# Shaping a minibinder against RuvC

A tyrosine on a loop stands out in an otherwise largely helical patch of RuvC, the crossover junction endodeoxyribonuclease of Dictyoglomus turgidum. This patch is the target of a 91-residue minibinder. Nothing here is measured: every structure and every effect on binding is a prediction.

Target sequence: MVVIGFDPGTAITGYGILNKGEDGISIIEYGALTTPSGWGIGRRLNYLFDQVSSLLDLYNPDVVVMENIFFNKNIKTAINIGQAQGVIILAAEQHQKEISILTPLEVKLSVVGYGRATKNQIQYMVKEILKLKDIPKPDDVADALALCISYIYKQEGC

Starting binder: SRGERLLREFVRYARAAERRTRRLHERLFGKGNLSERQYSLIAELRHYVRQYAILVRRFRRSGGRDERIARQLRRDARRIEQLREQLDRLD

Computed backbone of the complex, before any changes:
Amino acid sequence: MVVIGFDPGTAITGYGILNKGEDGISIIEYGALTTPSGWGIGRRLNYLFDQVSSLLDLYNPDVVVMENIFFNKNIKTAINIGQAQGVIILAAEQHQKEISILTPLEVKLSVVGYGRATKNQIQYMVKEILKLKDIPKPDDVADALALCISYIYKQEGC
Amino acid sequence: SRGERLLREFVRYARAAERRTRRLHERLFGKGNLSERQYSLIAELRHYVRQYAILVRRFRRSGGRDERIARQLRRDARRIEQLREQLDRLD
């Protein structure tokens, strides 16, 4: 099973791609999709769509995973995340990919086992679960990988 | 039957291990200031507790007859107890 997770944003979108086989979880790829500050929103979203479509073509994941944006405390940030998320959903739909939306509580419980886990605690657990030398940077990448792990664990725990 | 008895024992252990691990993690993460060693052990413990539950479900689907799974369950239970003891010593 190949799982791709996105932590969306118009300036930076983190992504992570994991494989779950009989021997456990392995990393296929992770990284960040970035756009220059001088680009208008339309150009940024077009670039994001093209890049996400390329990832879906190349890795042919079984599912696309994202986090629910309802917990955003800043309306400007919420709009930005929503715009990027909409582009990712559109690309996934055009590639006939299943989409899974996780809540922050689901991620905390599945990745850490503690519903009040901090972002830092989640990122440390991502590092240890994936046996990485360092916490992936930027933070958007670590957050995208956490979504993948959470999805995989939820499928196993159901 | 023997398979049904083993399954009940494995299910009971899986539930107990999950509860104990949840309580341990709530205590450890609630305090904060965890070392890298503690994070590593926590991640490993969670891995084996999750794997145990998965193997119990596979054992059930085999009708309680897959001895390879039963042996793995016994090995994983020992590893879970070792990891929990190590975390207790570091607390």

Each step mutates the incumbent, meaning the best design so far, and is judged against it.

## Step 1

Does Arg58 to Glu give the binder better predicted affinity than the incumbent has? No, about equal affinity. Neither side chain makes a lasting target contact from this spot on helix 2, which may explain why reversing the charge matters so little. The starting design stays.

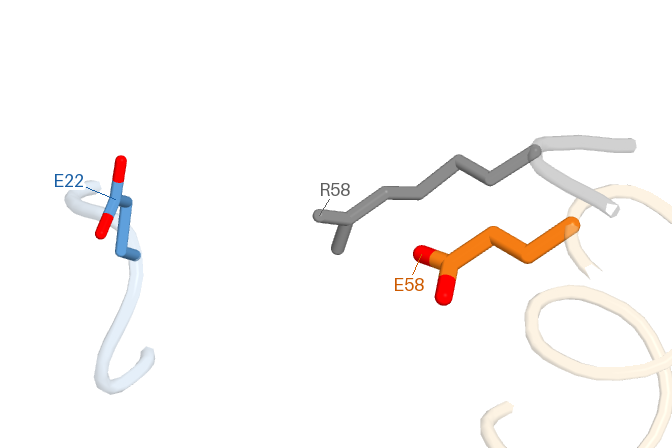
Arg58 to Glu near target Glu22, with the old side chain gray, the new one orange and target residues blue. Only one of the repeated predictions is pictured each time, with dashes for its possible hydrogen bonds; the text goes by what most predictions agree on, which may be fewer bonds.

## Step 2

Tyr39 to Leu, Arg50 to Glu and Ile54 to Phe: keep or toss? Toss; predicted binding worsens sharply. In the incumbent's helix 2, Tyr39 rests on target Gln121, Tyr124 and Met125, Arg50 on Tyr153, and Ile54 on Glu156. The variant cannot be placed reliably. A new acid near Glu156 may be unwelcome, but no mutation can be singled out.

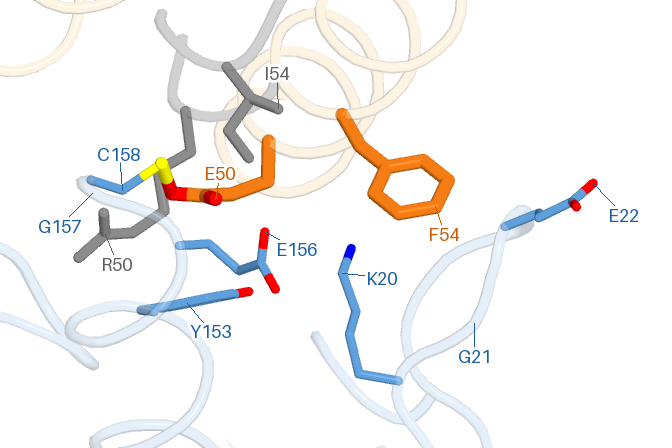
Arg50 to Glu and Ile54 to Phe, with target Tyr153 and Glu156.

## Step 3

Suppose Ser40 to Leu were introduced. What would happen to binding? It is predicted to weaken greatly, so Ser40 stays. This helix 2 serine only grazes target Glu128, and the variant has no dependable bound arrangement. A bulky, greasy side chain may fit poorly beside that carboxylate.

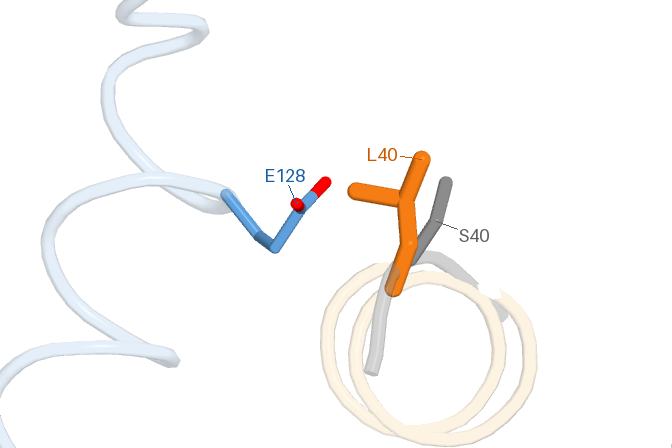
Ser40 to Leu, laid onto the earlier design's pose, beside target Glu128.

## Step 4

Is the variant with Phe29 to Tyr, Arg46 to Tyr and Arg58 to Gln worth pursuing? No, it is predicted to bind far worse. Phe29, on helix 1, normally nestles among target Val112, Tyr114, Gln121 and Met125. Arg46, on helix 2, lies against Val112 and hydrogen-bonds to the Ser110 backbone, while Arg58 has no stable partner. The variant's position is uncertain, and the cause unresolved.

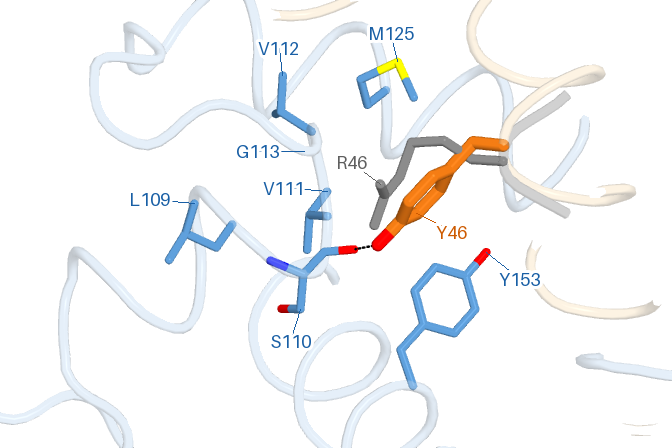
Arg46 to Tyr, with target Ser110, Val112 and Met125.

## Step 5

Is Arg58 to Trp bad news for predicted binding? Yes, very bad news, and it is dropped. Arg58 has no regular target contact to lose, yet the tryptophan variant finds no convincing placement. Since glutamate is tolerated, the large ring may be at fault, though the contacts do not explain it.

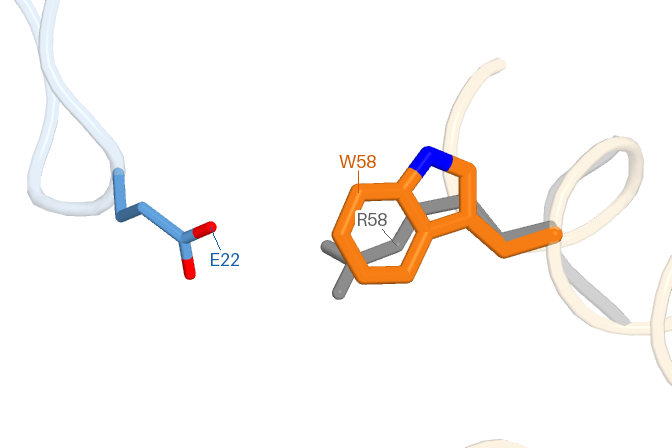
Arg58 to Trp, laid onto the earlier design's pose, near target Glu22.

## Step 6

Does Tyr39 to Phe improve on the incumbent's predicted affinity? No, affinity is poorer, and Tyr39 stays. The ring still meets target Gln121 and Tyr124, but both it and binder Phe29 lose Met125. The hydroxyl may help seat the ring, and with it the neighboring packing.

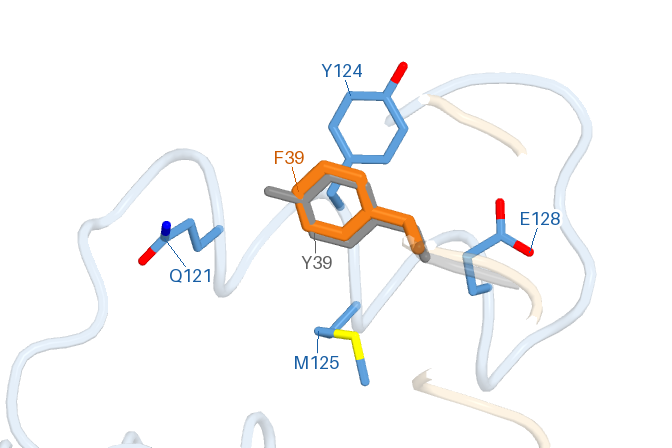
Tyr39 to Phe, with target Gln121, Tyr124, Met125 and Glu128.

## Step 7

Gly30 to Ala: keep or toss? Keep; predicted binding improves, making this the incumbent. Both residues merely brush target Tyr114, so the contacts reveal little. Alanine favors a helix more than glycine does and may steady helix 1 next to Phe29.

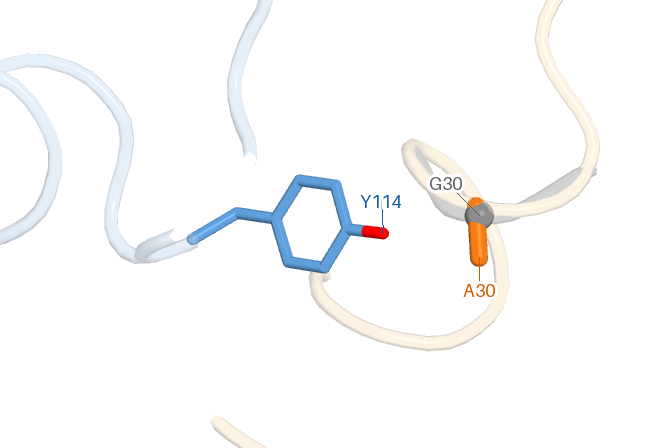
Gly30 to Ala beside target Tyr114.

## Step 8

Suppose Glu26 to Arg, Ile42 to Met and Arg46 to Lys were introduced. What would happen? Binding is expected to weaken greatly, so the incumbent stands. Beforehand, Glu26 on helix 1 leans on target Tyr114, Ile42 on helix 2 covers Met125, and Arg46 reaches Ser110 and Val112. Afterward no trustworthy complex emerges, and blame cannot be divided.

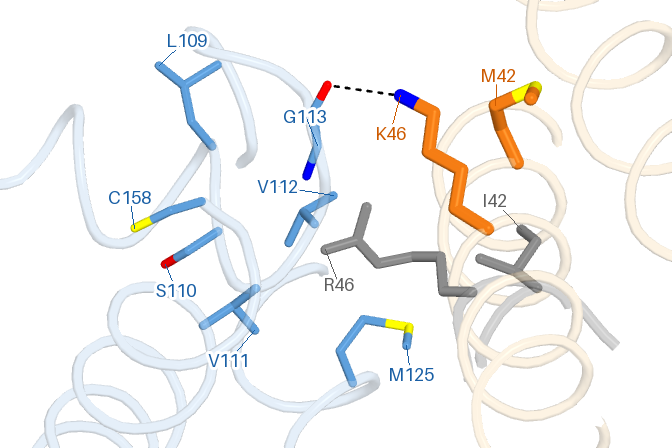
Arg46 to Lys and Ile42 to Met, with target Ser110, Val112 and Met125.

## Step 9

Is the Arg46 to Met variant worth pursuing? Yes, it is predicted to bind better and becomes the incumbent. Methionine gives up the hydrogen bond to target Ser110 but stays against Val112, whose backbone gains a hydrogen bond from binder His25. An uncharged, flexible chain plausibly suits this nonpolar spot better than a partly buried charge.

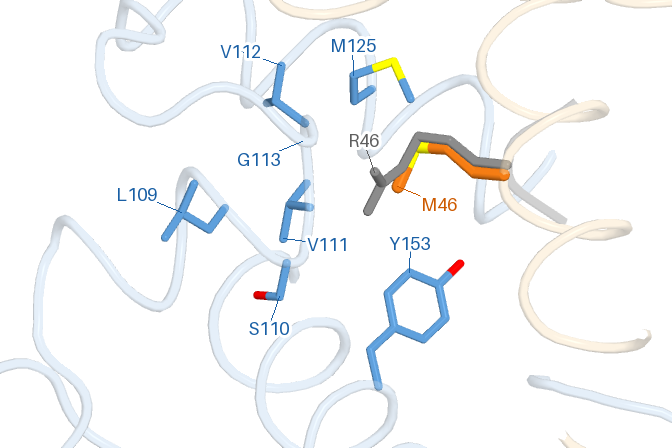
Arg46 to Met, with target Ser110, Val112 and Gly113.

## Step 10

Is Arg50 to Phe bad news for predicted binding? Yes, bad news, and Arg50 stays. In this incumbent, the arginine lies on target Tyr153 and forms a salt bridge with Glu156. Phenylalanine touches both, plus Lys20 and Ile152, while binder His25, Ala43 and Met46 gain contacts with Gly113, Ile129 and Tyr153, respectively. The extra packing apparently cannot replace arginine's polar interactions.

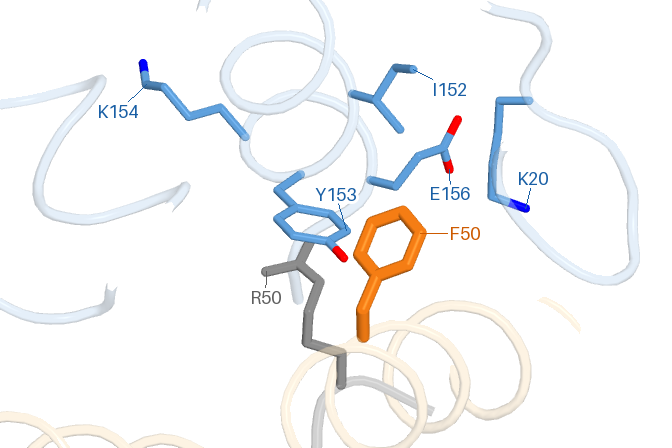
Arg50 to Phe, with target Lys20, Ile152, Tyr153 and Glu156.

## Step 11

Do Arg22 to Glu, Ile42 to Val and Arg50 to Tyr together raise predicted affinity? No, it is much poorer, and all are discarded. Binder position 22, on helix 1, still skims target Gly113, and Val42 still meets Met125. Tyr50 sits against Ile152 and Tyr153 and hydrogen-bonds to the Ile152 backbone, but the Glu156 salt bridge is gone. That loss may contribute, despite a new bridge from binder Arg58 to the target's Glu22.

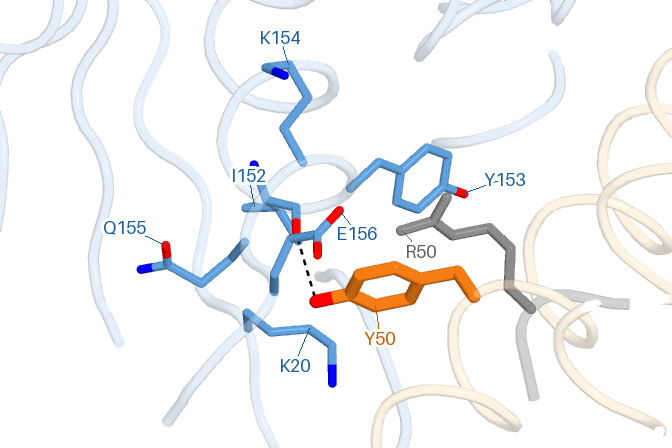
Arg50 to Tyr, with target Ile152, Tyr153 and Glu156.

## Step 12

Phe59 to Tyr: keep or toss? Either; predicted binding is essentially unaffected, so the incumbent remains. Neither ring engages the target from this helix 2 position. A salt bridge appears between binder Glu36 and target Lys127, without evident benefit.

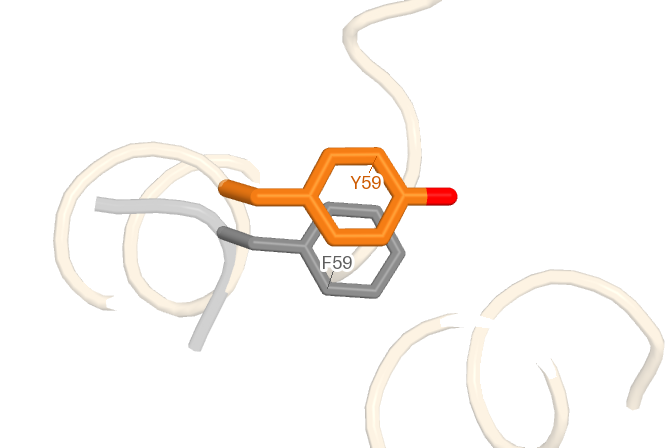
Phe59 to Tyr, with no target residue close enough to draw.

## Step 13

Suppose His25 to Val, Glu26 to Arg and Ser40 to Ala were introduced. What would happen? Binding is predicted to improve, and this becomes the incumbent. On helix 1, Val25 trades the hydrogen bond to target Val112 for packing against Gly113, and Arg26 keeps the Tyr114 contact. Ala40 still grazes Glu128, and binder Tyr39 regains contact with Gln121. Arginine can pair well with aromatic rings, but the credit belongs to the set. Its presence here shows that Arg26 is not always harmful, despite step 8.

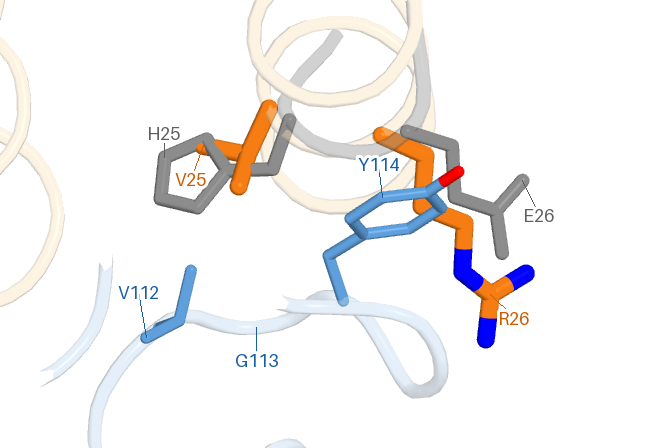
His25 to Val and Glu26 to Arg, with target Val112, Gly113 and Tyr114.

## Step 14

Is the Leu55 to Gly variant worth pursuing? Not for binding, which is predicted to be about unchanged, so Leu55 stays. This helix 2 position holds no target contact before or after, which probably explains the indifference.

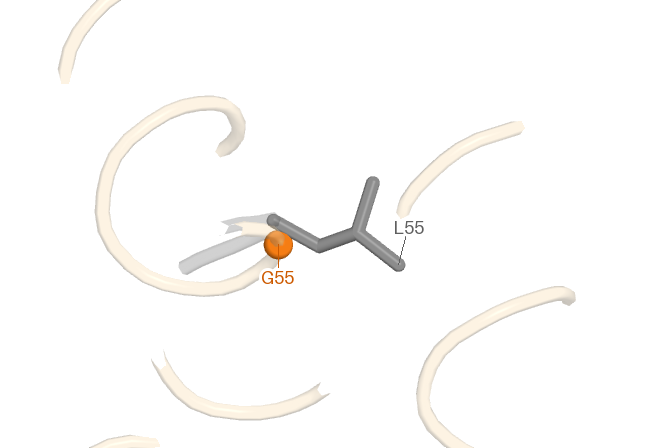
Leu55 to Gly, with no target residue close enough to draw.

## Step 15

Are Phe29 to Met, Tyr39 to Thr and Ala43 to Lys bad news for predicted binding? Yes, very bad news, and none is kept. The mutations remove both rings around target Met125 and put a long chain where Ala43, on helix 2, meets Glu128. The variant has no credible docking. Lost aromatic packing is a plausible cause, though not an isolated one.

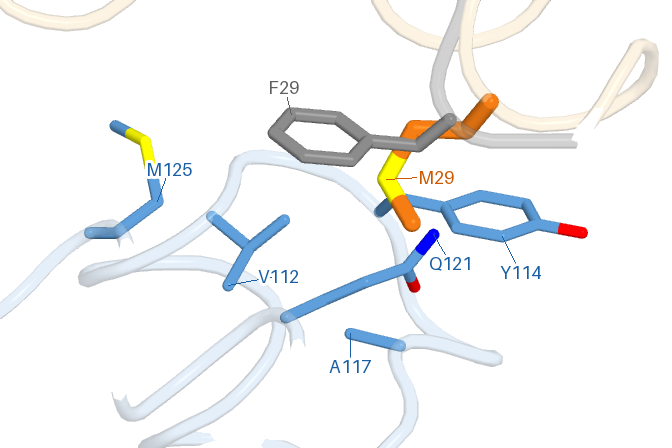
Phe29 to Met, laid onto the earlier design's pose, with target Val112, Tyr114, Gln121 and Met125.

## Step 16

Does Arg50 to Trp give better predicted affinity than the incumbent has? No, far poorer affinity, and it is rejected. Arg50 here both rests on and hydrogen-bonds to target Tyr153. Tryptophan loses that bond while spreading across Lys20, Ile152, Tyr153 and Glu156, and binder Ala43 picks up Ile129. Again, broader contact seems a poor substitute for polar pairing.

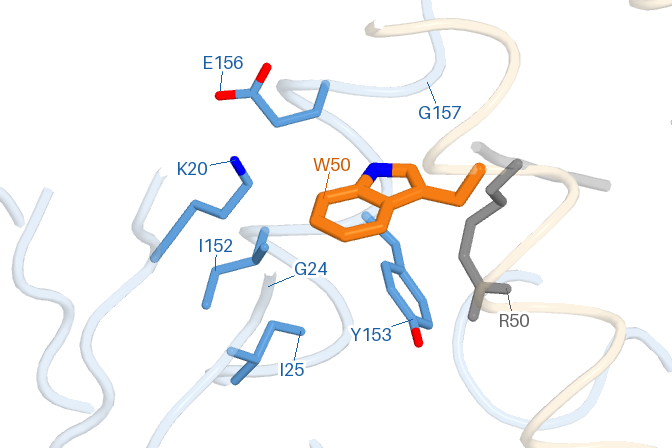
Arg50 to Trp, with target Lys20, Ile152, Tyr153 and Glu156.

## The resulting design

The best design comes from step 13 and carries His25 to Val, Glu26 to Arg, Gly30 to Ala, Ser40 to Ala and Arg46 to Met. It is predicted to bind far better than the start, with a confidently modelled interface.

Final binder: SRGERLLREFVRYARAAERRTRRLVRRLFAKGNLSERQYALIAELMHYVRQYAILVRRFRRSGGRDERIARQLRRDARRIEQLREQLDRLD

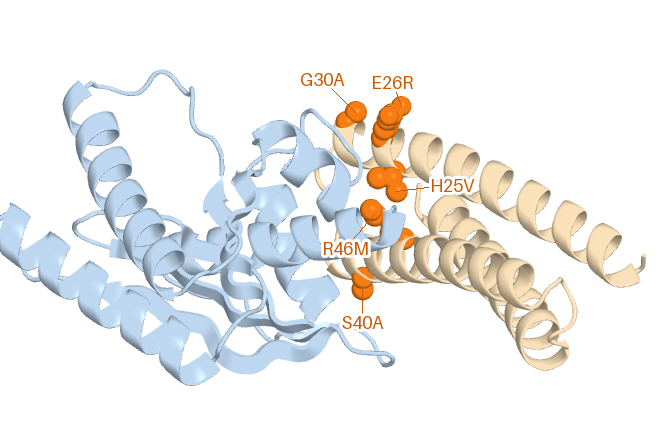
The final complex, with the target pale blue, the binder pale orange and side chains that differ from the start as orange spheres.

## What does this target want from a binder?

The predictions favor a packed center around target Val112 and Met125, supplied by binder Phe29, Tyr39 with its hydroxyl, Ile42 and an uncharged Met46. Phe29 also hydrogen-bonds to target Gln121 through its backbone, though it and Ile42 are never varied alone.

Along the target's Gly113 and Tyr114 loop, they favor alanine over glycine at binder position 30, with Val25 and Arg26 supported only as a set with Ala40. Small residues at binder positions 40 and 43 sit comfortably beside target Glu128. Near target Tyr153 and Glu156, they favor Arg50 for its polar interactions, accompanied in the model by Ile54 and Arg57, which hydrogen-bonds to the Glu156 backbone.

They argue against aromatic rings at binder position 50, leucine at 40, tryptophan at 58 and phenylalanine at 39. More contacts alone do not bring better predicted binding.